Target, vitamin K epoxide reductase from Cyanobacteriota (possibly a single domain): MKSTTIIWSLAAVVTALGTVAYAQQQAPIPSGLTSNSLVSQGRNSQISTNSGAAETALAEHLKQRGAKMYGAYWCPYCTRQKELFGRQAFSQITYIECDPRGENGRPDLCRQANVDGFPTWEINGQQYKGMQTLNQLADISGYKGSRNFRSQ

Starting antibody Fv: VH: EVQLVQSGAEVKKPGASVKVSCKASGYTFTSYPIHWVRQAPGQGLEWIGYIIIILDSITYRRKFQGRVTMTADTSTSTVYMELSSLRSEDTAVYYCARSELRPYGFLGMDYWGQGTLVTVSS VL: DVQVTQSPSSLSASVGDRVTITCRSSQSVQNFFGKNFLSWYLHKPGKAPQLLIYEGSKRASGVPDRFSGSGSGTDFTLTISSLQPEDFATYYCQQSYGIPFTFGQGTKVEIK

Structure prediction before any mutation:
């Protein structure tokens, strides 16, 4: 299990990228929305792994690029995505909870973004469906820092 | 043909542990979560937990937390469920079942093992 | 926790009868995408459960057309349009919207 096939779910995301003709218009999310207002205290308690320097640097880069992760508290792939970053790094990520029963849920933002599965990343105005490895997020966002990630 | 084949019946004393195996065939083992479900005599079905093999992610129903361990061996396409500190009320038929996990959520449990009777008696 | 409750607990019917079983959840099992995470199973003594319906209304592969599911949110119905001798069994609904996944208490369908 641990050895390889996590990357496989991301191959399906590459197929989704082939439909790039639709508008990547960001819903009217205030540009000043901080990760603290989107990341609730309860969500960080679900992240059992710690972050290394590479994970933290990638998360800061993604935040600076205005990247967003749309997800739901019940979604196992969303939980795994959070664990790849670890608790400290993921606290920097702009996370939008799409289920109204989740803490600080914003289903309105998810509908405006036309999200049809979780997790969905929005980076540079484009959507990337499914869990992404940290190396994939680094490639997508143009991250040039260390890729010495603790896990994939 | 998709199959889930479980290990045979077990008789255990209170306080012991039992480990039930579930060998999968006929599909890509790592692509489908495996659930464990039990049925005590005269009772309905009770969900115990699942393992999402490709994610190495495990979730237990709270009442079993601390007594149940689920593992997977990808080299043999086998999932294991171990239940410790057995009590008479753990007497049940234990099933493994697979489900599909789509981006929008879990589908139903479409294939089930034949069941493993675990009897806990003093 | 999301609880699901079936009605009736048991019923007796003749071959050819139309049978309905209801399942009510303590909260909506419809998620953000509008999918209903409610499944129906058939369970005969000595056999593994068999999936009949998933997503509230979708028939599983190989399940006869006489089985249908309907409903949304909190209220769901399993219908057997013309009961056959092999349909005597206990039927369970099950929600997969939230952890823990939960089953109804079962409905035993007996052939007269």

Numbering is sequential along each chain. Binder residues are marked heavy or light, and unmarked residues belong to the target. Every structure and outcome here is computed, not measured.

The site has two main parts. Heavy I52, L55, L101 and F106 gather around the target's helical patch at P76, Y77 and R80. The light chain covers target W74, D99 and R101, with light F32 against the P107–R111 helix and light F33 along the V115–F118 loop. Heavy P103 also meets that loop. The starting design serves as the current lead until a trial improves on it.

## Trial 1: heavy I54E and E100R

Heavy I54, in CDR-H2, grazes Y77, while heavy E100, in CDR-H3, has no lasting target contact. With heavy I54E and E100R together, the binder is expected to bind about as tightly. Heavy E54 hydrogen-bonds to Y77 in an adjusted pose, and heavy R100 finds no partner. The new bond may only repay the cost of taking a carboxylate out of water, though the two edits cannot be judged separately. Neither is kept.

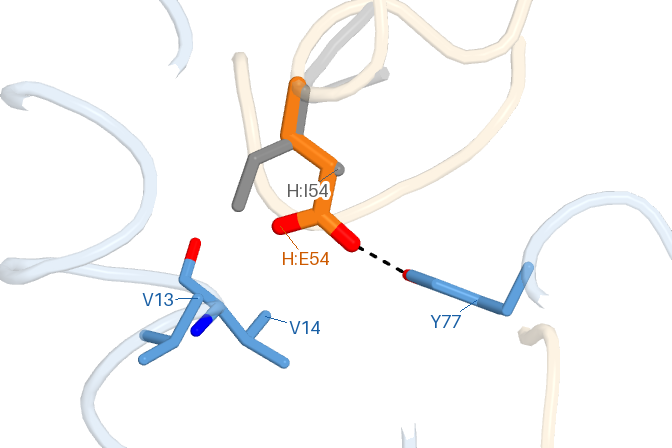
Heavy I54E near target V13, V14 and Y77, with the old binder laid onto the new pose, the old side chain gray, the new one orange and target residues blue. In every panel, a dashed line is a polar contact in that particular model; only those that persist from model to model count as bonds in the text.

## Trial 2: heavy I54F

An aromatic ring replaces the isoleucine that grazes Y77. Heavy I54F is expected to leave binding essentially as is. The ring rests against Y77 and the binder resettles: heavy L101 gains a backbone hydrogen bond to Y77 and light F32 reaches F118, but light F33 leaves V115. These changes may offset one another. The current lead stays.

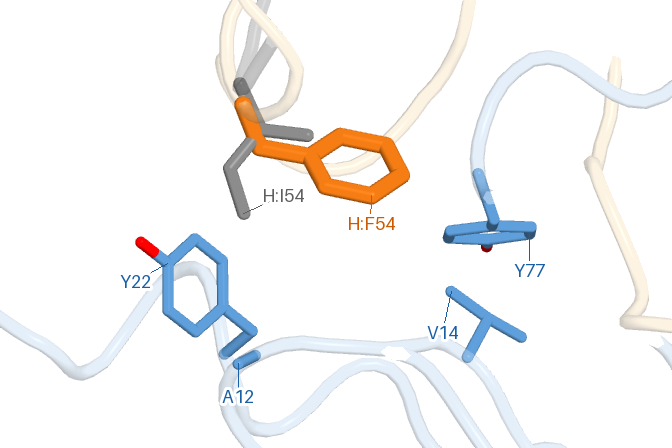
Heavy I54F with target A12, V14, Y22 and Y77.

## Trial 3: heavy L55M

Heavy L55, in CDR-H2, nestles among P76, Y77, R80 and M131. Taken on its own, heavy L55M appears to strongly disfavor binding in the prediction. The variant cannot be placed reliably on the target, so its contacts are unknown. Methionine is also hydrophobic but is unbranched and more flexible, which suggests that this spot depends on leucine's shape. Leucine is retained.

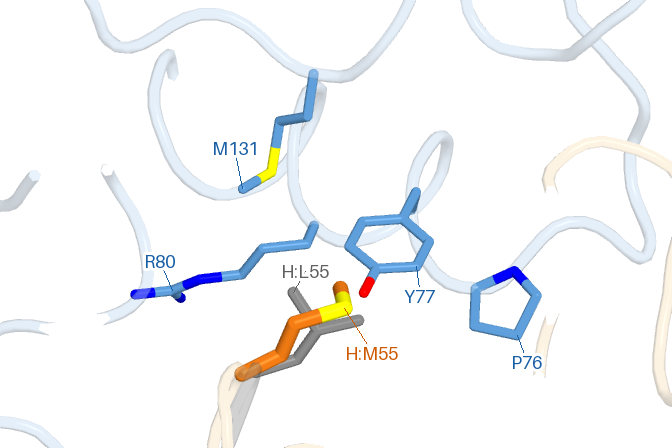
Heavy L55M laid onto the earlier design's pose, with target P76, Y77, R80 and M131.

## Trial 4: heavy I52L

Heavy I52, in CDR-H2, sits against the P76 ring. Upon heavy I52L, the complex is predicted to form about as readily. The binder moves, leucine only skims P76, and light Y97 loses its hydrogen bond to D99. The contacts do not explain why these losses cost so little. The edit is dropped.

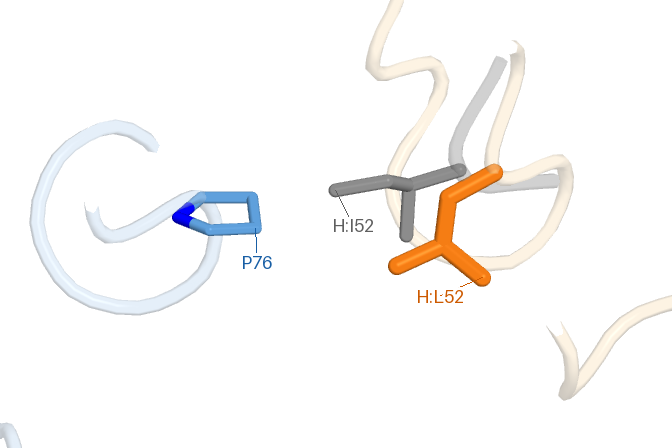
Heavy I52L beside target P76.

## Trial 5: light Q27D

Light Q27, in CDR-L1, makes faint contact with R101. With light Q27D, the binder is expected to bind about as tightly as the current lead. The aspartate forms a salt bridge with R101 as the binder repositions. Charged groups give up favorable hydration when they pair, which may cancel the gain. Glutamine stays.

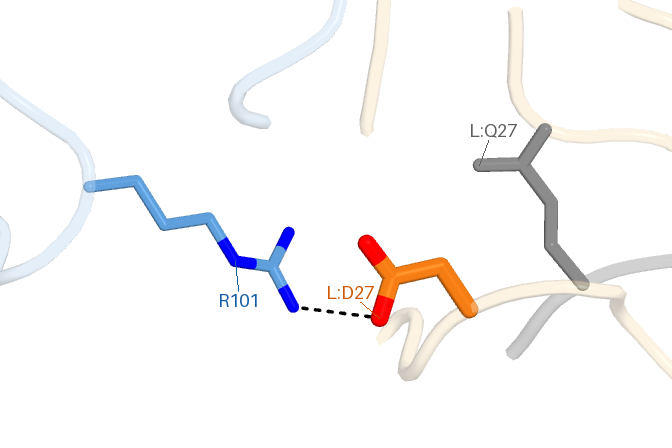
Light Q27D beside target R101.

## Trial 6: heavy L101I

Heavy L101, in CDR-H3, lies across P76 and Y77. Heavy L101I is expected to leave binding much as it is. In the altered pose, isoleucine keeps Y77 but lets go of P76. Other heavy-chain side chains around P76 may cushion that loss. The current lead is unchanged.

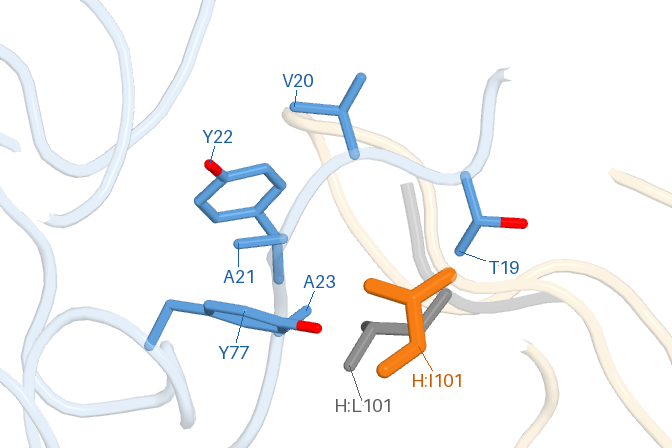
Heavy L101I with target Y77 and the T19–A23 stretch.

## Trial 7: heavy S57I

Heavy S57, in CDR-H2, makes no consistent contact with the target. Taken on its own, heavy S57I appears to favor binding in the model. The binder reorients, and isoleucine packs against P76 and T79. The larger, nonpolar side chain probably extends the hydrophobic patch over the proline ring and the threonine methyl group. This variant becomes the current lead.

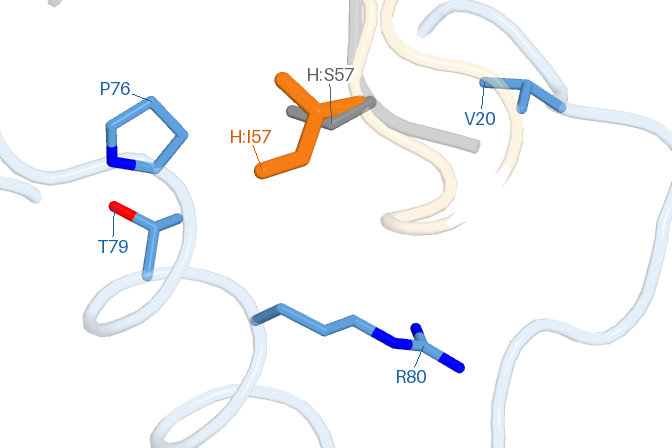
Heavy S57I with target V20, P76, T79 and R80.

## Trial 8: heavy I53Y

Heavy I53, also in CDR-H2, has no stable partner on the target. Upon heavy I53Y, the complex is predicted to form about as readily. With some movement of the binder, tyrosine leans on I29 and hydrogen-bonds to its backbone. I29 lies in a loop, and holding that loop still may cost as much as the contact returns. The edit is not carried forward.

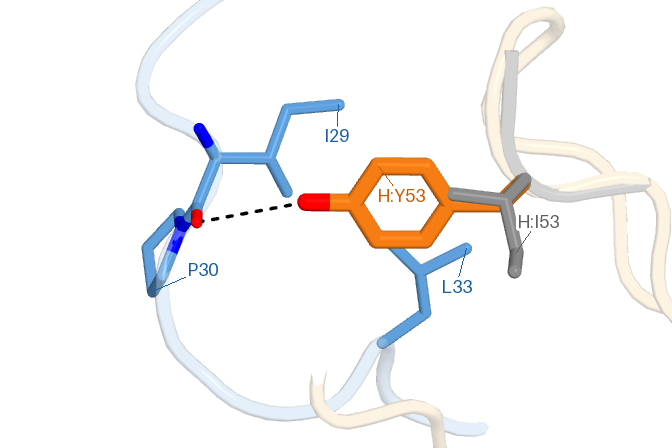
Heavy I53Y with target I29, P30 and L33.

## Trial 9: light I99P

Light I99, in CDR-L3, only brushes S40. With light I99P, the binder is expected to bind much more tightly. Proline makes glancing contact with S40, Q41 and G42, and in the new pose light Y97 gains packing against D99. These contacts seem too modest to explain so large a gain. Proline restricts the backbone, so it may hold CDR-L3 in a shape that suits the target. The edit joins heavy S57I in the current lead.

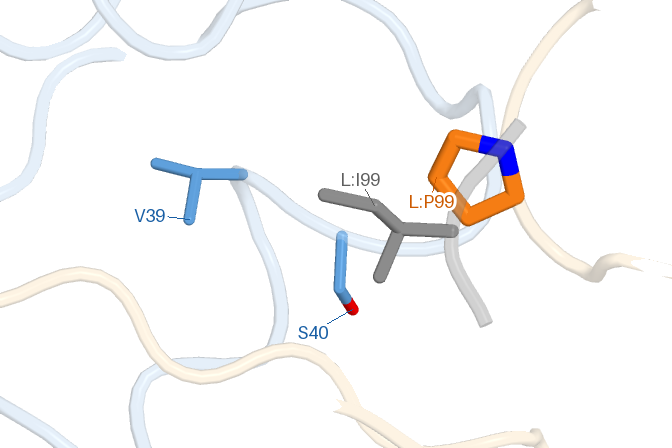
Light I99P with target V39 and S40.

## Trial 10: heavy Y50V

Heavy Y50, in CDR-H2, has only marginal contact with P76. Heavy Y50V is expected to weaken binding greatly. Valine holds no target contact, and the interface rearranges. Light N31 and Y97 gain packing on target W74, and light F32 on C98, while heavy P103 loses its packing on G117 and light Y97 on D99. The tyrosine's bulk may support the neighboring binding loops, a role its direct contacts would not reveal. Tyrosine stays.

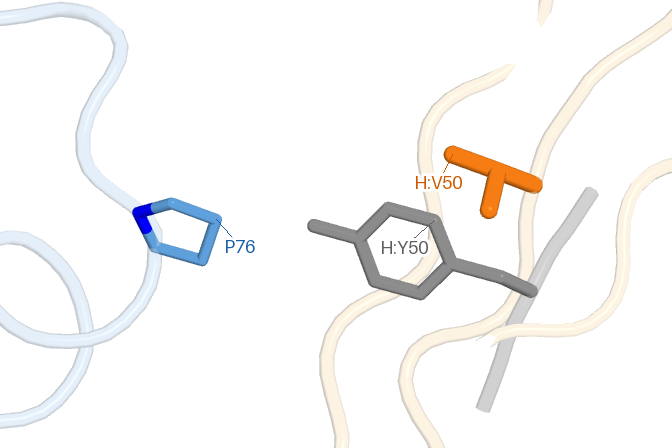
Heavy Y50V near target P76.

## Trial 11: heavy I58L

Heavy I58, in CDR-H2, skims N36 and V39. Taken on its own, heavy I58L appears to be binding-neutral in the prediction. Leucine brushes T34 and S35 instead, and trading one set of weak contacts for another probably changes little. The current lead stands.

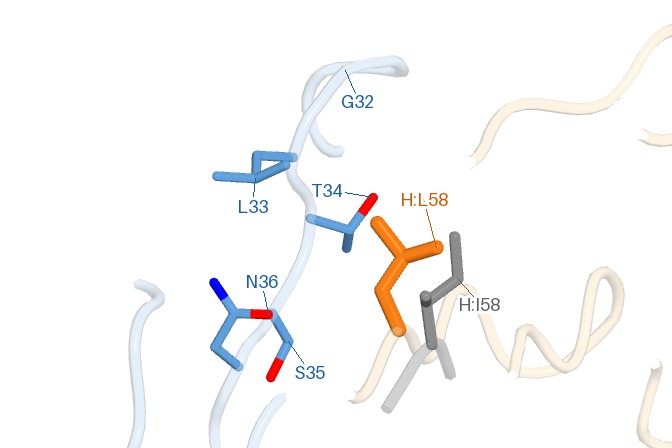
Heavy I58L beside the target's G32–N36 stretch.

## Trial 12: heavy D56L

In the current lead, heavy D56 of CDR-H2 forms a salt bridge with R80. Upon heavy D56L, the complex is predicted to form about as readily. Leucine lies against L33 and R80, and its backbone hydrogen-bonds to that of V39. As the pose changes, heavy T30 meets I29, heavy I51 meets L38, and heavy Y50 hydrogen-bonds to Q41. The added contacts may simply compensate for the lost charge pair. Aspartate is retained.

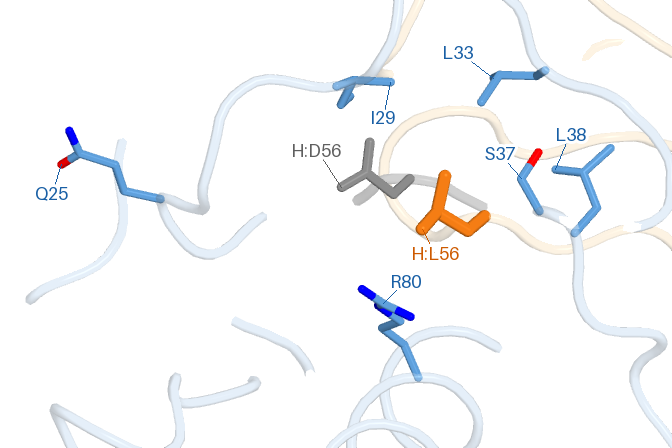
Heavy D56L with target I29, L33, L38 and R80.

## Trial 13: heavy P103R and light P100T

Heavy P103, in CDR-H3, rests on G117 and shares a backbone hydrogen bond with F118. Light P100, in CDR-L3, has no persistent target contact. With heavy P103R and light P100T, the binder is expected to bind more tightly.

Arginine preserves both of the old contacts and adds a salt bridge with D116. It also hydrogen-bonds to T120 and the backbones of G117 and P119, and lies along K129 and G130. The binder resettles, bringing heavy L55 onto M131, heavy I57 onto R80 and light F32 onto C98. Arginine's reach, charge and hydrogen-bond donors plausibly suit this loop, but light P100T could contribute through loop shape, so the gain belongs to the pair. Both enter the current lead.

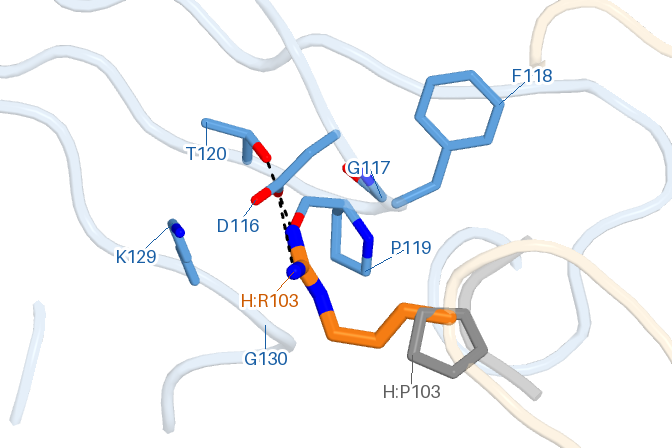
Heavy P103R with target D116–T120, K129 and G130.

## Trial 14: light Y97D

Light Y97, in CDR-L3, packs against W74, D99 and R101 and hydrogen-bonds to D99. Light Y97D is expected to weaken binding. Aspartate forms a salt bridge with R101 but gives up the tyrosine's contacts. The binder also moves, and heavy L55 loses its packing on M131 and light Q27 on R101. The charge pair probably cannot replace the ring's broad surface, and nearby D99 may repel the new carboxylate. The edit is dropped.

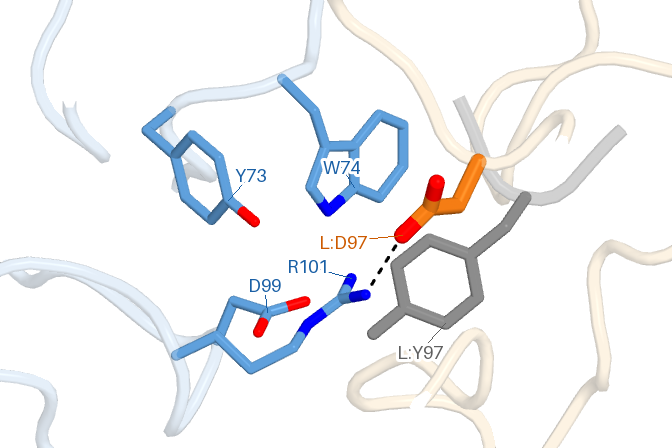
Light Y97D with target Y73, W74, D99 and R101.

## The final design

The best design is the lead from trial 13, carrying heavy S57I, heavy P103R, light I99P and light P100T. It is predicted to bind far better than the start, and its interface is modelled with confidence.

Final sequence: VH: EVQLVQSGAEVKKPGASVKVSCKASGYTFTSYPIHWVRQAPGQGLEWIGYIIIILDIITYRRKFQGRVTMTADTSTSTVYMELSSLRSEDTAVYYCARSELRRYGFLGMDYWGQGTLVTVSS VL: DVQVTQSPSSLSASVGDRVTITCRSSQSVQNFFGKNFLSWYLHKPGKAPQLLIYEGSKRASGVPDRFSGSGSGTDFTLTISSLQPEDFATYYCQQSYGPTFTFGQGTKVEIK

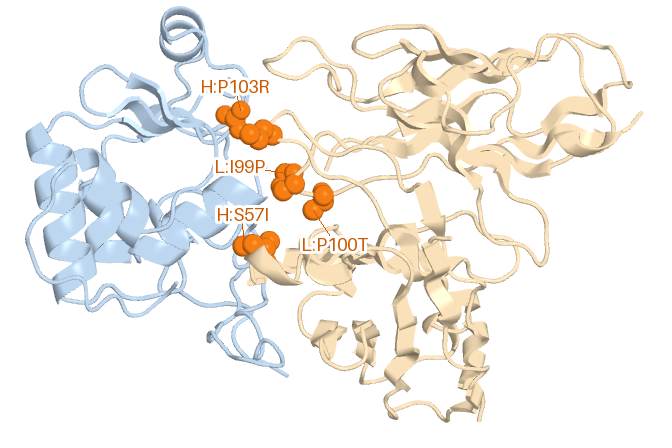
The whole final complex, with the target pale blue, the binder pale orange and side chains that differ from the start as orange spheres.

## What this target wants

At the P76–R80 helix, the predictions favor a hydrophobic cluster: leucine at heavy 55, isoleucine at heavy 57, and either of the two at heavy 52 and 101. Heavy F106 also covers P76 but is untested. At the D116–T120 loop, they favor a long, positively charged hydrogen-bond donor, heavy R103, although it is tested only alongside light T100.

On the light chain, the predictions favor tyrosine at light 97, spanning target W74, D99 and R101. They also favor proline at light 99, which sits against Y73 and W74 in the final model. Light F32 and F33 provide broad aromatic contact, but no trial tests their replacement.

The edits to avoid are methionine at heavy 55, valine in place of the bulky heavy Y50, and aspartate in place of light Y97. New contacts from heavy 53, 54 and 56 or light 27 bring no clear predicted gain, so an added hydrogen bond or salt bridge is not enough reason to keep an edit.